Mutational analysis of a nanobody designed against lipoate-protein ligase

The target is lipoate-protein ligase from Candidatus Bathyarchaeota archaeon.

Target sequence: MWDGGMVKLYHAVHRSQNGKTLRVCLSVEEGKIVQAVFTGDFFAEPSESLIRLGKALKGVNLRREDLEKAVSSFLRRERVWLLGVEPKDFVEVILKAGKV

Starting nanobody sequence, numbered sequentially along the chain: QVQLQESGGGLVQAGGSLKLSCTASGLTISSYALGWFRQIARKKREFVASIQGPRSFTNYLDSVKGRFIISRDDAKNTLYLQMNSLKPEDTAVYYCAARTELYASRNPNDYDYWGQGTQVTVSS

The two are predicted to dock like this:
């Protein structure tokens, strides 16, 4: 991996309270998200919203409060409907991946 | 001013049916995750059913699944709960609720707007 800095790649799997699986592939540099890619057996509407969420998380610190604010703000602003997961599940899977 | 108003409660024999309504003003129900909750005396409000999103995705408390049907009429800005095969343990005050987040929750503390409640009493 070449990017001129210390980019670390992480993966995690999280099971929601509704029994759905949420996965993240997370790229981190200096404690900040570079890229987040979400997959799983849940739904988001509009369907492309998860790609946009990943982009919106760029530069966000791996801190619970910052992640909660960024995720919730994005989903509300973009009118993203979730089924099988809640905003907190995205925060949990990111924190789990980052092991911080 | 947001207002949710329940109606349709009453006294019914076990095995009977009731249909509850919740008419909204000050909000457009299709833009909210909506739920029905119930409360016995001074206990915590218990999740009963929820409906959300353009595809009207629903969830139910296990003990009412197959007996209760949540629905909505966006043109009338009204949420419904069809309650069939009623049992004495369904006796409660029933509340409709709406939340601004675009996902339903089973936790009553996650809901922003509440109706005043309608009593349902199921006699044996």
């Amino acid at each position: 991996m070449w990017d001129g800095g210390m980019v670390k790649l992480y993966h995690a799997v999280h099971r929601s309270q509704n029994g759905k699986t949420l996965r993240v592939c997370l790229s981190v540099e200096e404690g900040k998200i570079v890229q987040a890619v979400f997959t799983g057996d849940f739904f988001a509407e509009p369907s492309e919203s998860l790609i946009r969420l990943g982009k919106a998380l760029k530069g966000v610190n791996l801190r619970r409060e910052d992640l909660e604010k960024a995720v919730s703000s994005f989903l509300r602003r973009e009118r993203v409907w979730l089924l099988g997961v809640e905003p907190k599940d995205f925060v949990e899977v990111i924190l789990k991946a980052g092991k911080v | 001013q947001v207002q949710l108003q329940e109606s349709g409660g009453g006294l019914v024999q076990a095995g009977g049916s009731l249909k509850l309504s919740c008419t909204a003003s000050g909000l457009t129900i299709s833009s909210y995750a909506l739920g029905w909750f119930r409360q016995i005396a001074r206990k915590k409000r218990e999740f009963v059913a929820s409906i959300q999103g353009p595809r009207s995705f629903t969830n139910y408390l296990d003990s009412v699944k197959g007996r209760f049907i949540i629905s909505r009429d966006d043109a009338k800005n009204t949420l419904y709960l069809q309650m069939n095969s009623l049992k004495p343990e369904d006796t409660a005050v029933y509340y409709c609720a709406a939340r601004t987040e675009l996902y339903a929750s089973r936790n009553p503390n996650d809901y922003d707007y509440w109706g005043q409640g309608t009593q349902v009493t199921v006699s044996s």

All structures and changes in binding described here are computed predictions, not measurements.

(1) Binder glutamine 52, in CDR2, is mutated to glycine. Its contacts are unknown because the starting design has no reliable placement on the target. Modeling suggests that the mutation leaves binding about the same. The placement stays uncertain, and Gln52 is retained.

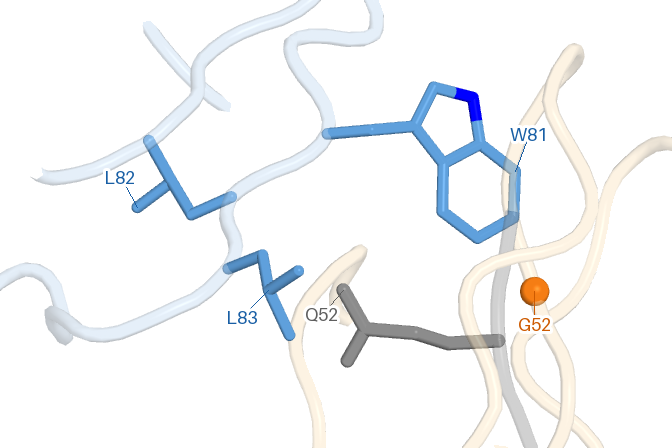
Glutamine 52 to glycine, with the old side chain in gray, the new residue in orange and target Trp81, Leu82 and Leu83 in blue. Here and below, any dashes link polar atoms that lie close in one sampled model; some don't hold up in repeat predictions, and the text doesn't count them.

(2) Binder glycine 53, in CDR2 and also without defined contacts, is mutated to threonine. With threonine present, the hold on the target is predicted to loosen. No dependable pose emerges to explain why, and Gly53 stays.

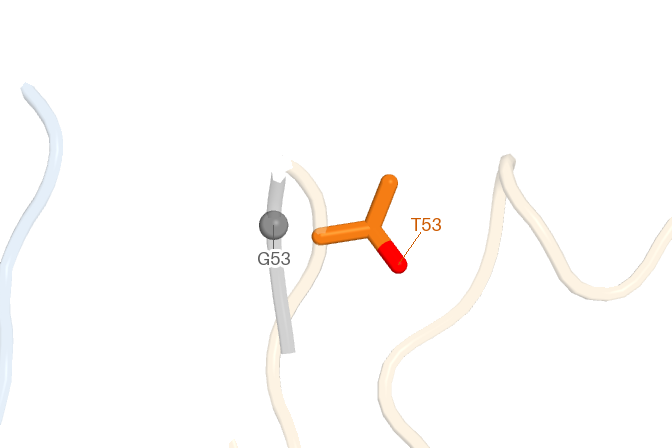
Glycine 53 to threonine, with the old binder overlaid on the new pose and no target residue close enough to draw.

(3) Binder serine 31, a CDR1 residue with no established partner, is mutated to tyrosine. Predicted affinity goes down. The complex is too uncertain to assign a cause, and the mutation is dropped.

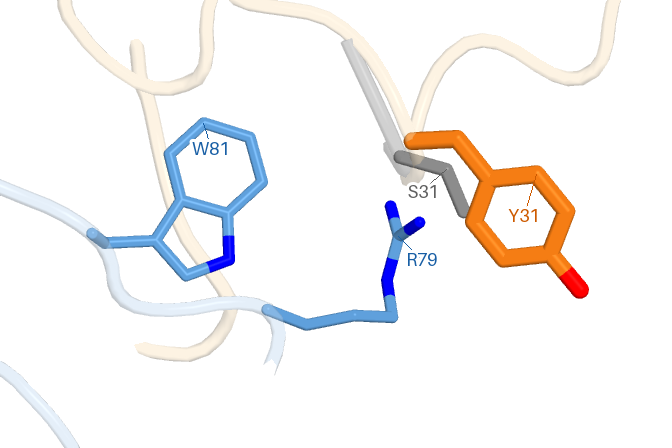
Serine 31 to tyrosine, with target Arg79 and Trp81.

(4) Binder leucine 102, in CDR3 and likewise lacking assigned contacts, is mutated to valine. The computed complex is less stable. Valine is shorter and branches nearer the backbone, but no reliable pose ties this to the result. Leu102 is kept.

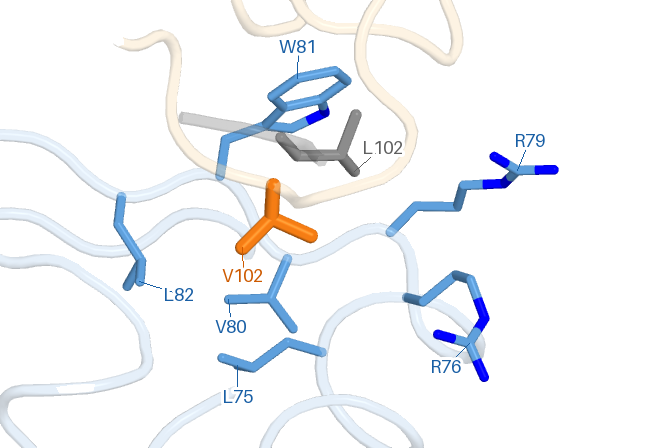
Leucine 102 to valine, with target Arg79, Val80, Trp81 and Leu82.

(5) Binder phenylalanine 57, in CDR2 and without known contacts, is mutated to tyrosine. The model suggests tighter binding than for the starting design. The nanobody now adopts a credible pose, with Tyr57 against target Leu83. The added hydroxyl may suit a partly exposed site while the ring covers the leucine, although no hydrogen bond is evident. This variant becomes the best design so far.

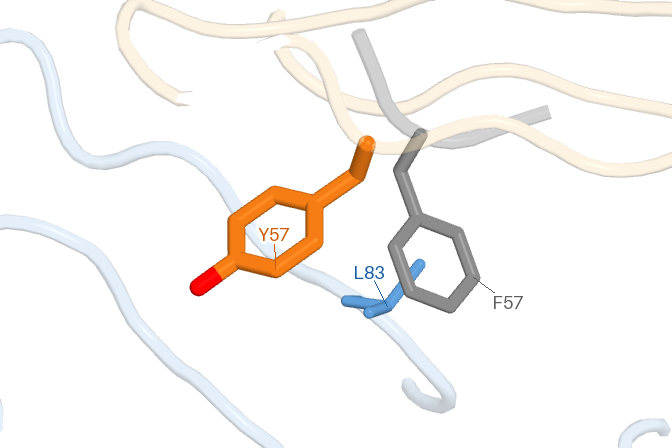
Phenylalanine 57 to tyrosine, with target Leu83.

(6) Binder serines 30 and 31, in CDR1, are both mutated to tryptophan. Ser30 grazes target Trp81, and Ser31 makes a backbone hydrogen bond to target Arg79. With both mutations, the hold is expected to loosen greatly. The pose becomes uncertain, perhaps because two indole rings crowd the interface, though neither can be blamed alone. Both are discarded.

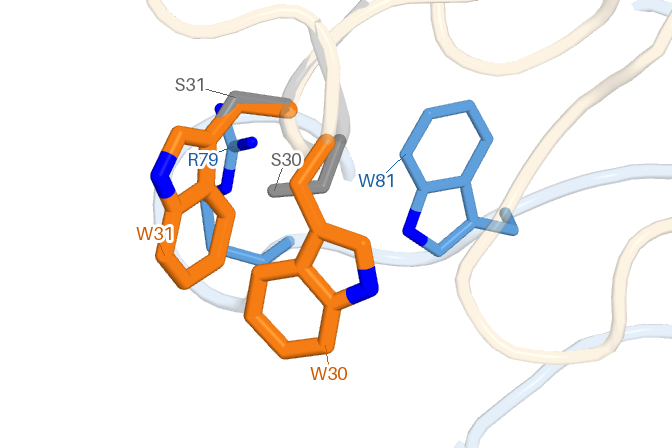
Serines 30 and 31 to tryptophan, overlaid on the earlier pose, with target Arg79 and Trp81.

(7) Binder tyrosine 103, which rests against target Leu82, Glu86 and Pro87 from CDR3, is mutated to tryptophan. Computed affinity falls. The nanobody is no longer reliably placed, suggesting that the larger ring fits this patch poorly. Tyr103 stays.

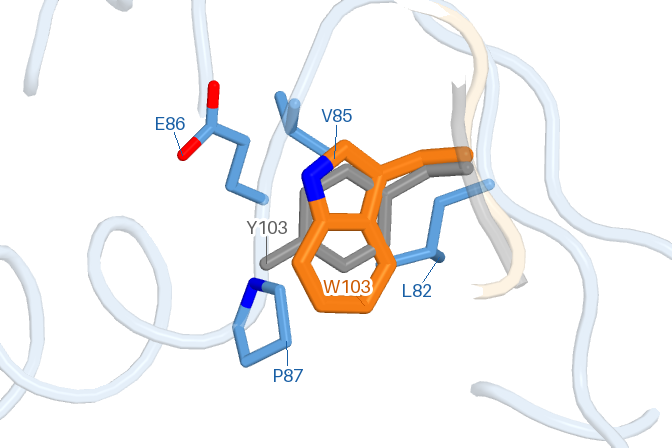
Tyrosine 103 to tryptophan, with target Leu82, Val85, Glu86 and Pro87.

(8) Binder serine 31 is mutated to aspartate, and alanine 104 to proline. Ser31 has its backbone hydrogen bond to target Arg79, while Ala104, in CDR3, makes no persistent contact. The modeled complex is more stable. Asp31 keeps the hydrogen bond and adds packing and a salt bridge with Arg79, and Pro104 meets target Leu83. Charge pairing and a stiffer loop with added nonpolar contact could each help, but their shares cannot be separated. Both mutations are carried forward.

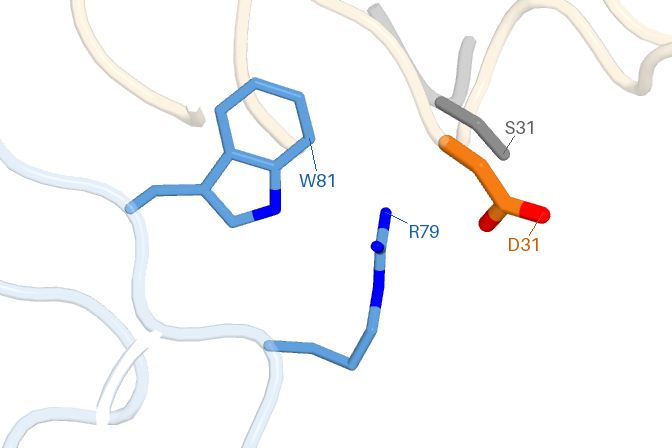
Serine 31 to aspartate, with target Arg79 and Trp81.

(9) Binder glycine 53, in faint contact with target Trp81, is mutated to valine. Modeling suggests much looser binding than for the best design so far. The defined pose is lost, possibly because a branched side chain has no room beside Trp81. Gly53 is retained.

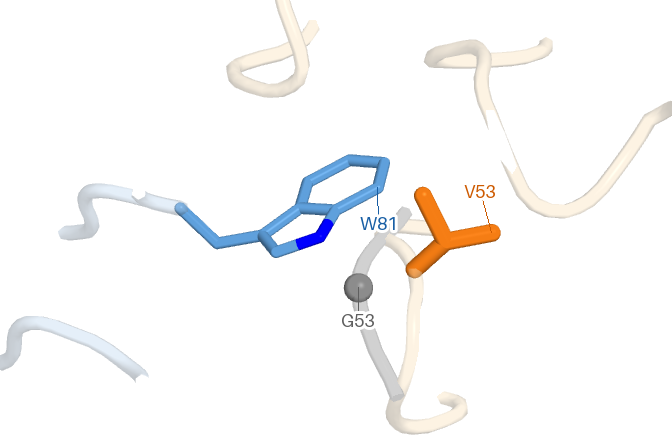
Glycine 53 to valine, overlaid on the earlier pose, with target Trp81.

(10) Binder glutamine 52, which now lies against target Trp81, is again mutated to glycine. In this background, the hold is predicted to loosen. Gly52 only brushes Trp81, so the glutamine probably supplies useful packing, which may have counted for little before the nanobody had a settled pose. Gln52 stays.

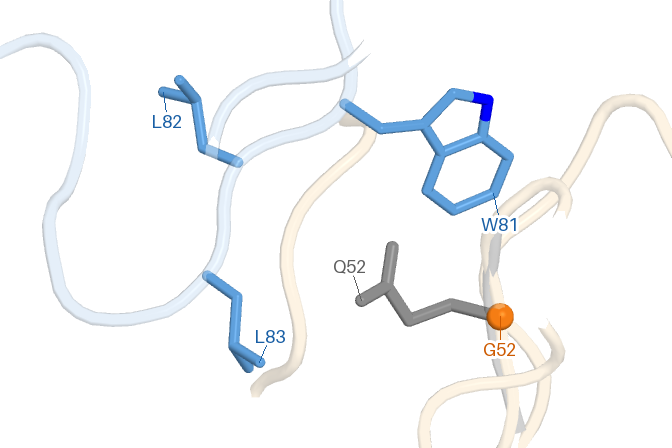
Glutamine 52 to glycine, with target Trp81, Leu82 and Leu83.

(11) Binder glycine 53, at the edge of target Trp81, is mutated to alanine. Predicted affinity drops sharply, and no reliable pose remains. Together with the threonine and valine variants, this suggests that even a methyl group is too large, or that the loop needs backbone angles favorable only to glycine. The mutation is rejected.

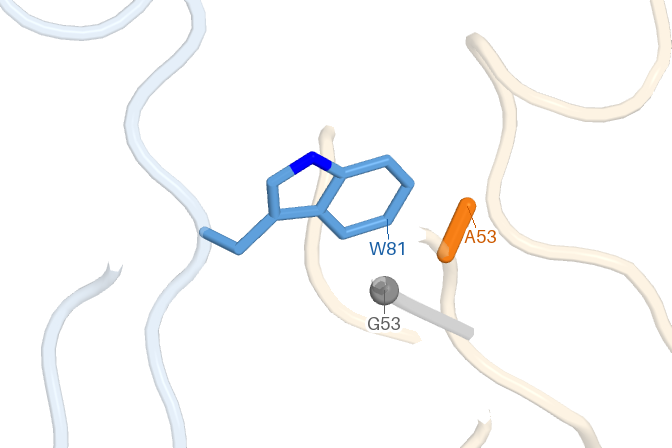
Glycine 53 to alanine, overlaid on the earlier pose, with target Trp81.

(12) Binder tyrosine 32 and leucine 102 are both mutated to tryptophan. Tyr32, in CDR1, skims target Trp81, while Leu102 sits against target Arg79, Val80 and Trp81 and shares a backbone-to-backbone hydrogen bond with target Leu82. The computed complex is far less stable and has no dependable pose. Excess bulk at the closely surrounded position 102 is a plausible cause, but Trp32 may contribute. Neither is kept.

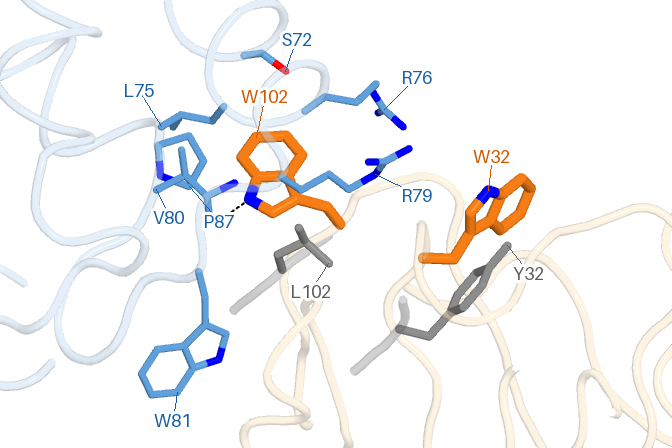
Tyrosine 32 and leucine 102 to tryptophan, with target residues including Arg79, Val80 and Trp81.

(13) Binder alanine 33, a CDR1 residue that only just reaches target Trp81, is mutated to isoleucine. The modeled complex suggests tighter binding. Ile33 packs against Trp81, and its larger hydrophobic side chain probably fills space that alanine leaves open beside the indole. This variant becomes the best design so far.

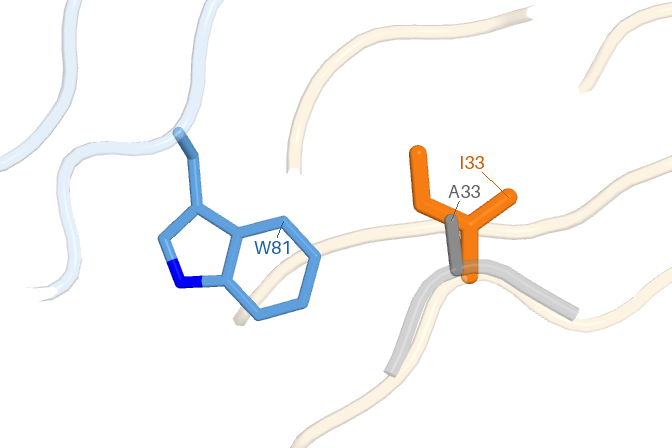
Alanine 33 to isoleucine, with target Trp81.

(14) Binder tyrosine 32 is mutated to histidine, and arginine 55 to threonine. Tyr32 lightly contacts target Trp81, and Arg55, in CDR2, has no lasting partner. With this pair, the hold is expected to loosen. His32 still grazes Trp81 and Thr55 gains contact with target Phe43, but binder Ile33 loses its packing against Trp81. That loss may outweigh the gain, though which mutation causes it is unresolved. Both are dropped.

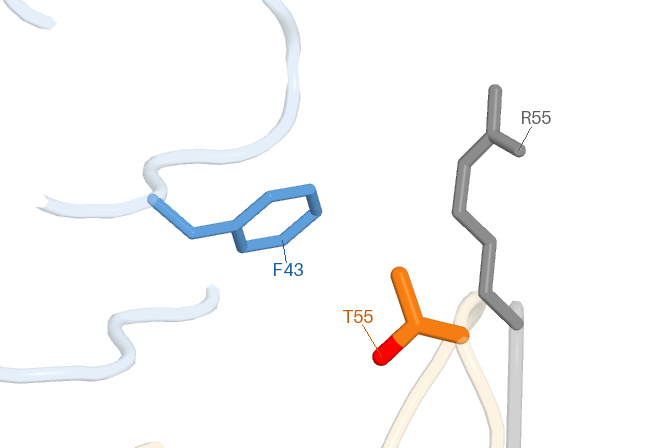
Arginine 55 to threonine, with target Phe43.

(15) Binder leucine 102, which contacts target Arg79 through Leu82, is mutated to aspartate. Computed affinity falls steeply, and the placement becomes uncertain. Despite the nearby arginine, the site appears to call for nonpolar packing, and a carboxylate is costly to withdraw from water. Leu102 is retained.

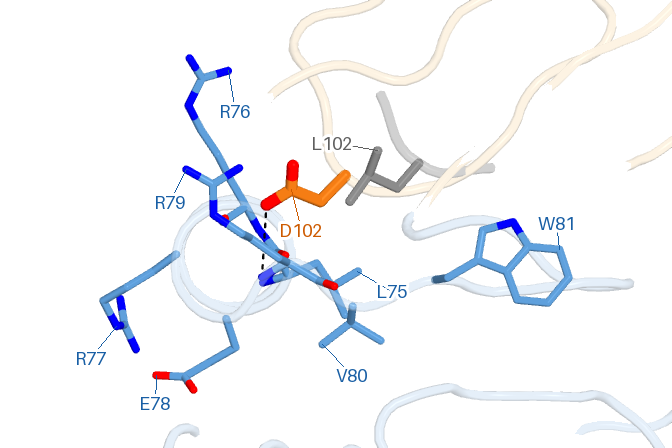
Leucine 102 to aspartate, with target Leu75 through Trp81.

(16) Binder proline 104, which leans on target Leu83, is mutated to isoleucine. The predicted complex is less stable. Ile104 gives up Leu83 and makes only marginal contact with target Leu82. Proline's compact ring and restricted backbone therefore seem to matter more than hydrophobicity alone. Pro104 stays.

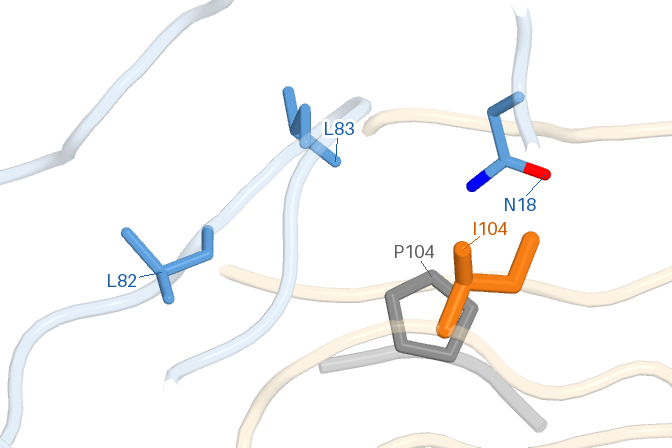
Proline 104 to isoleucine, with target Asn18, Leu82 and Leu83.

(17) Binder tyrosine 57, also against target Leu83, is mutated to arginine. Modeling suggests essentially unchanged binding relative to the best design so far. Arg57 maintains the Leu83 contact and reaches target Phe43, so another long side chain with a polar tip can apparently serve here. With no clear gain, Tyr57 is kept.

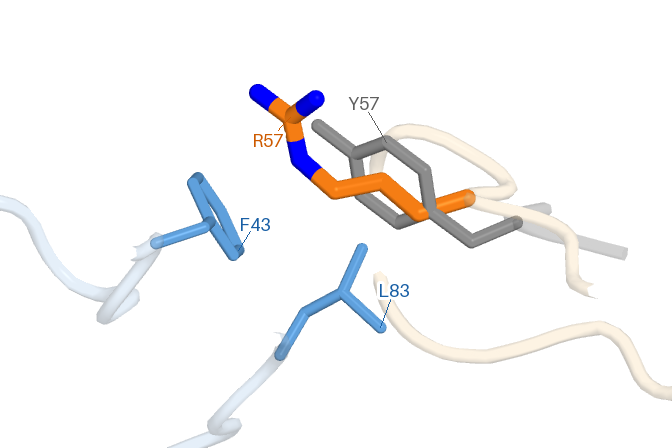
Tyrosine 57 to arginine, with target Phe43 and Leu83.

(18) Binder tyrosine 57 is mutated to aspartate, and leucine 102 to phenylalanine. Tyr57 covers target Leu83, and Leu102 engages target Arg79 through Leu82. With both mutations, the hold is predicted to loosen. Asp57 still contacts Leu83. Phe102 keeps Arg79, Trp81 and the backbone bond to Leu82, but trades target Val80 for Arg76. Elsewhere, binder Arg55 gains contact with target Phe43, while binder Asp31 loses its backbone hydrogen bond to Arg79. The interface may have shifted unfavorably, but neither mutation is isolated as the cause, and neither is adopted.

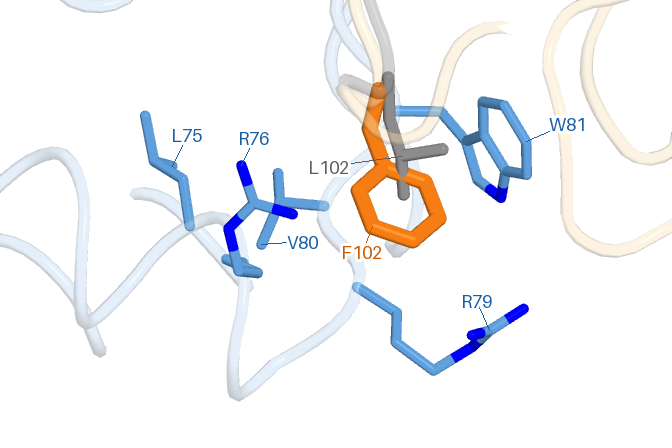
Leucine 102 to phenylalanine, with target Arg76, Arg79, Val80 and Trp81.

The best design overall is variant 13, which combines serine 31 to aspartate, alanine 33 to isoleucine, phenylalanine 57 to tyrosine and alanine 104 to proline. It is predicted to bind far better than the starting design, and its interface is modeled with moderate confidence.

Final nanobody sequence: QVQLQESGGGLVQAGGSLKLSCTASGLTISDYILGWFRQIARKKREFVASIQGPRSYTNYLDSVKGRFIISRDDAKNTLYLQMNSLKPEDTAVYYCAARTELYPSRNPNDYDYWGQGTQVTVSS

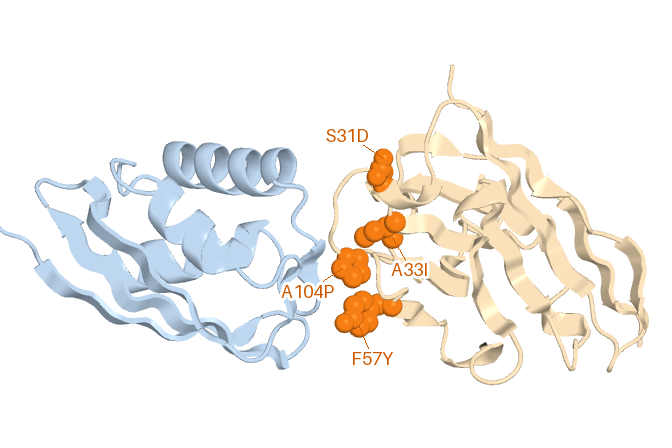
The whole final complex, with the target in pale blue, the binder in pale orange and side chains that differ from the start as orange spheres.

The predictions favor a binder that surrounds the target strand bearing Trp81, Leu82 and Leu83. Target Trp81 is covered by binder Ile33, Gln52, Pro54 and Leu102, with Pro54 also meeting target Glu45. Binder Gln52 and Leu102 both hydrogen-bond to the backbone of target Leu82. Target Leu83 is covered by binder Tyr57 and Pro104. On the flanking loops, binder Asp31 pairs with target Arg79, and binder Tyr103 rests on target Glu86 and Pro87.

In the binder, the models prefer medium-sized aliphatic side chains at 33 and 102, glutamine at 52, tyrosine or arginine at 57, tyrosine at 103 and proline at 104. Aspartate at 31 also appears favorable, although it is introduced only together with Pro104. They disfavor every replacement tried for Gly53, a shorter or charged residue at 102, and large aromatic residues at 31. Every variant that adds tryptophan is predicted to bind less well, so the predictions favor close fit over added bulk.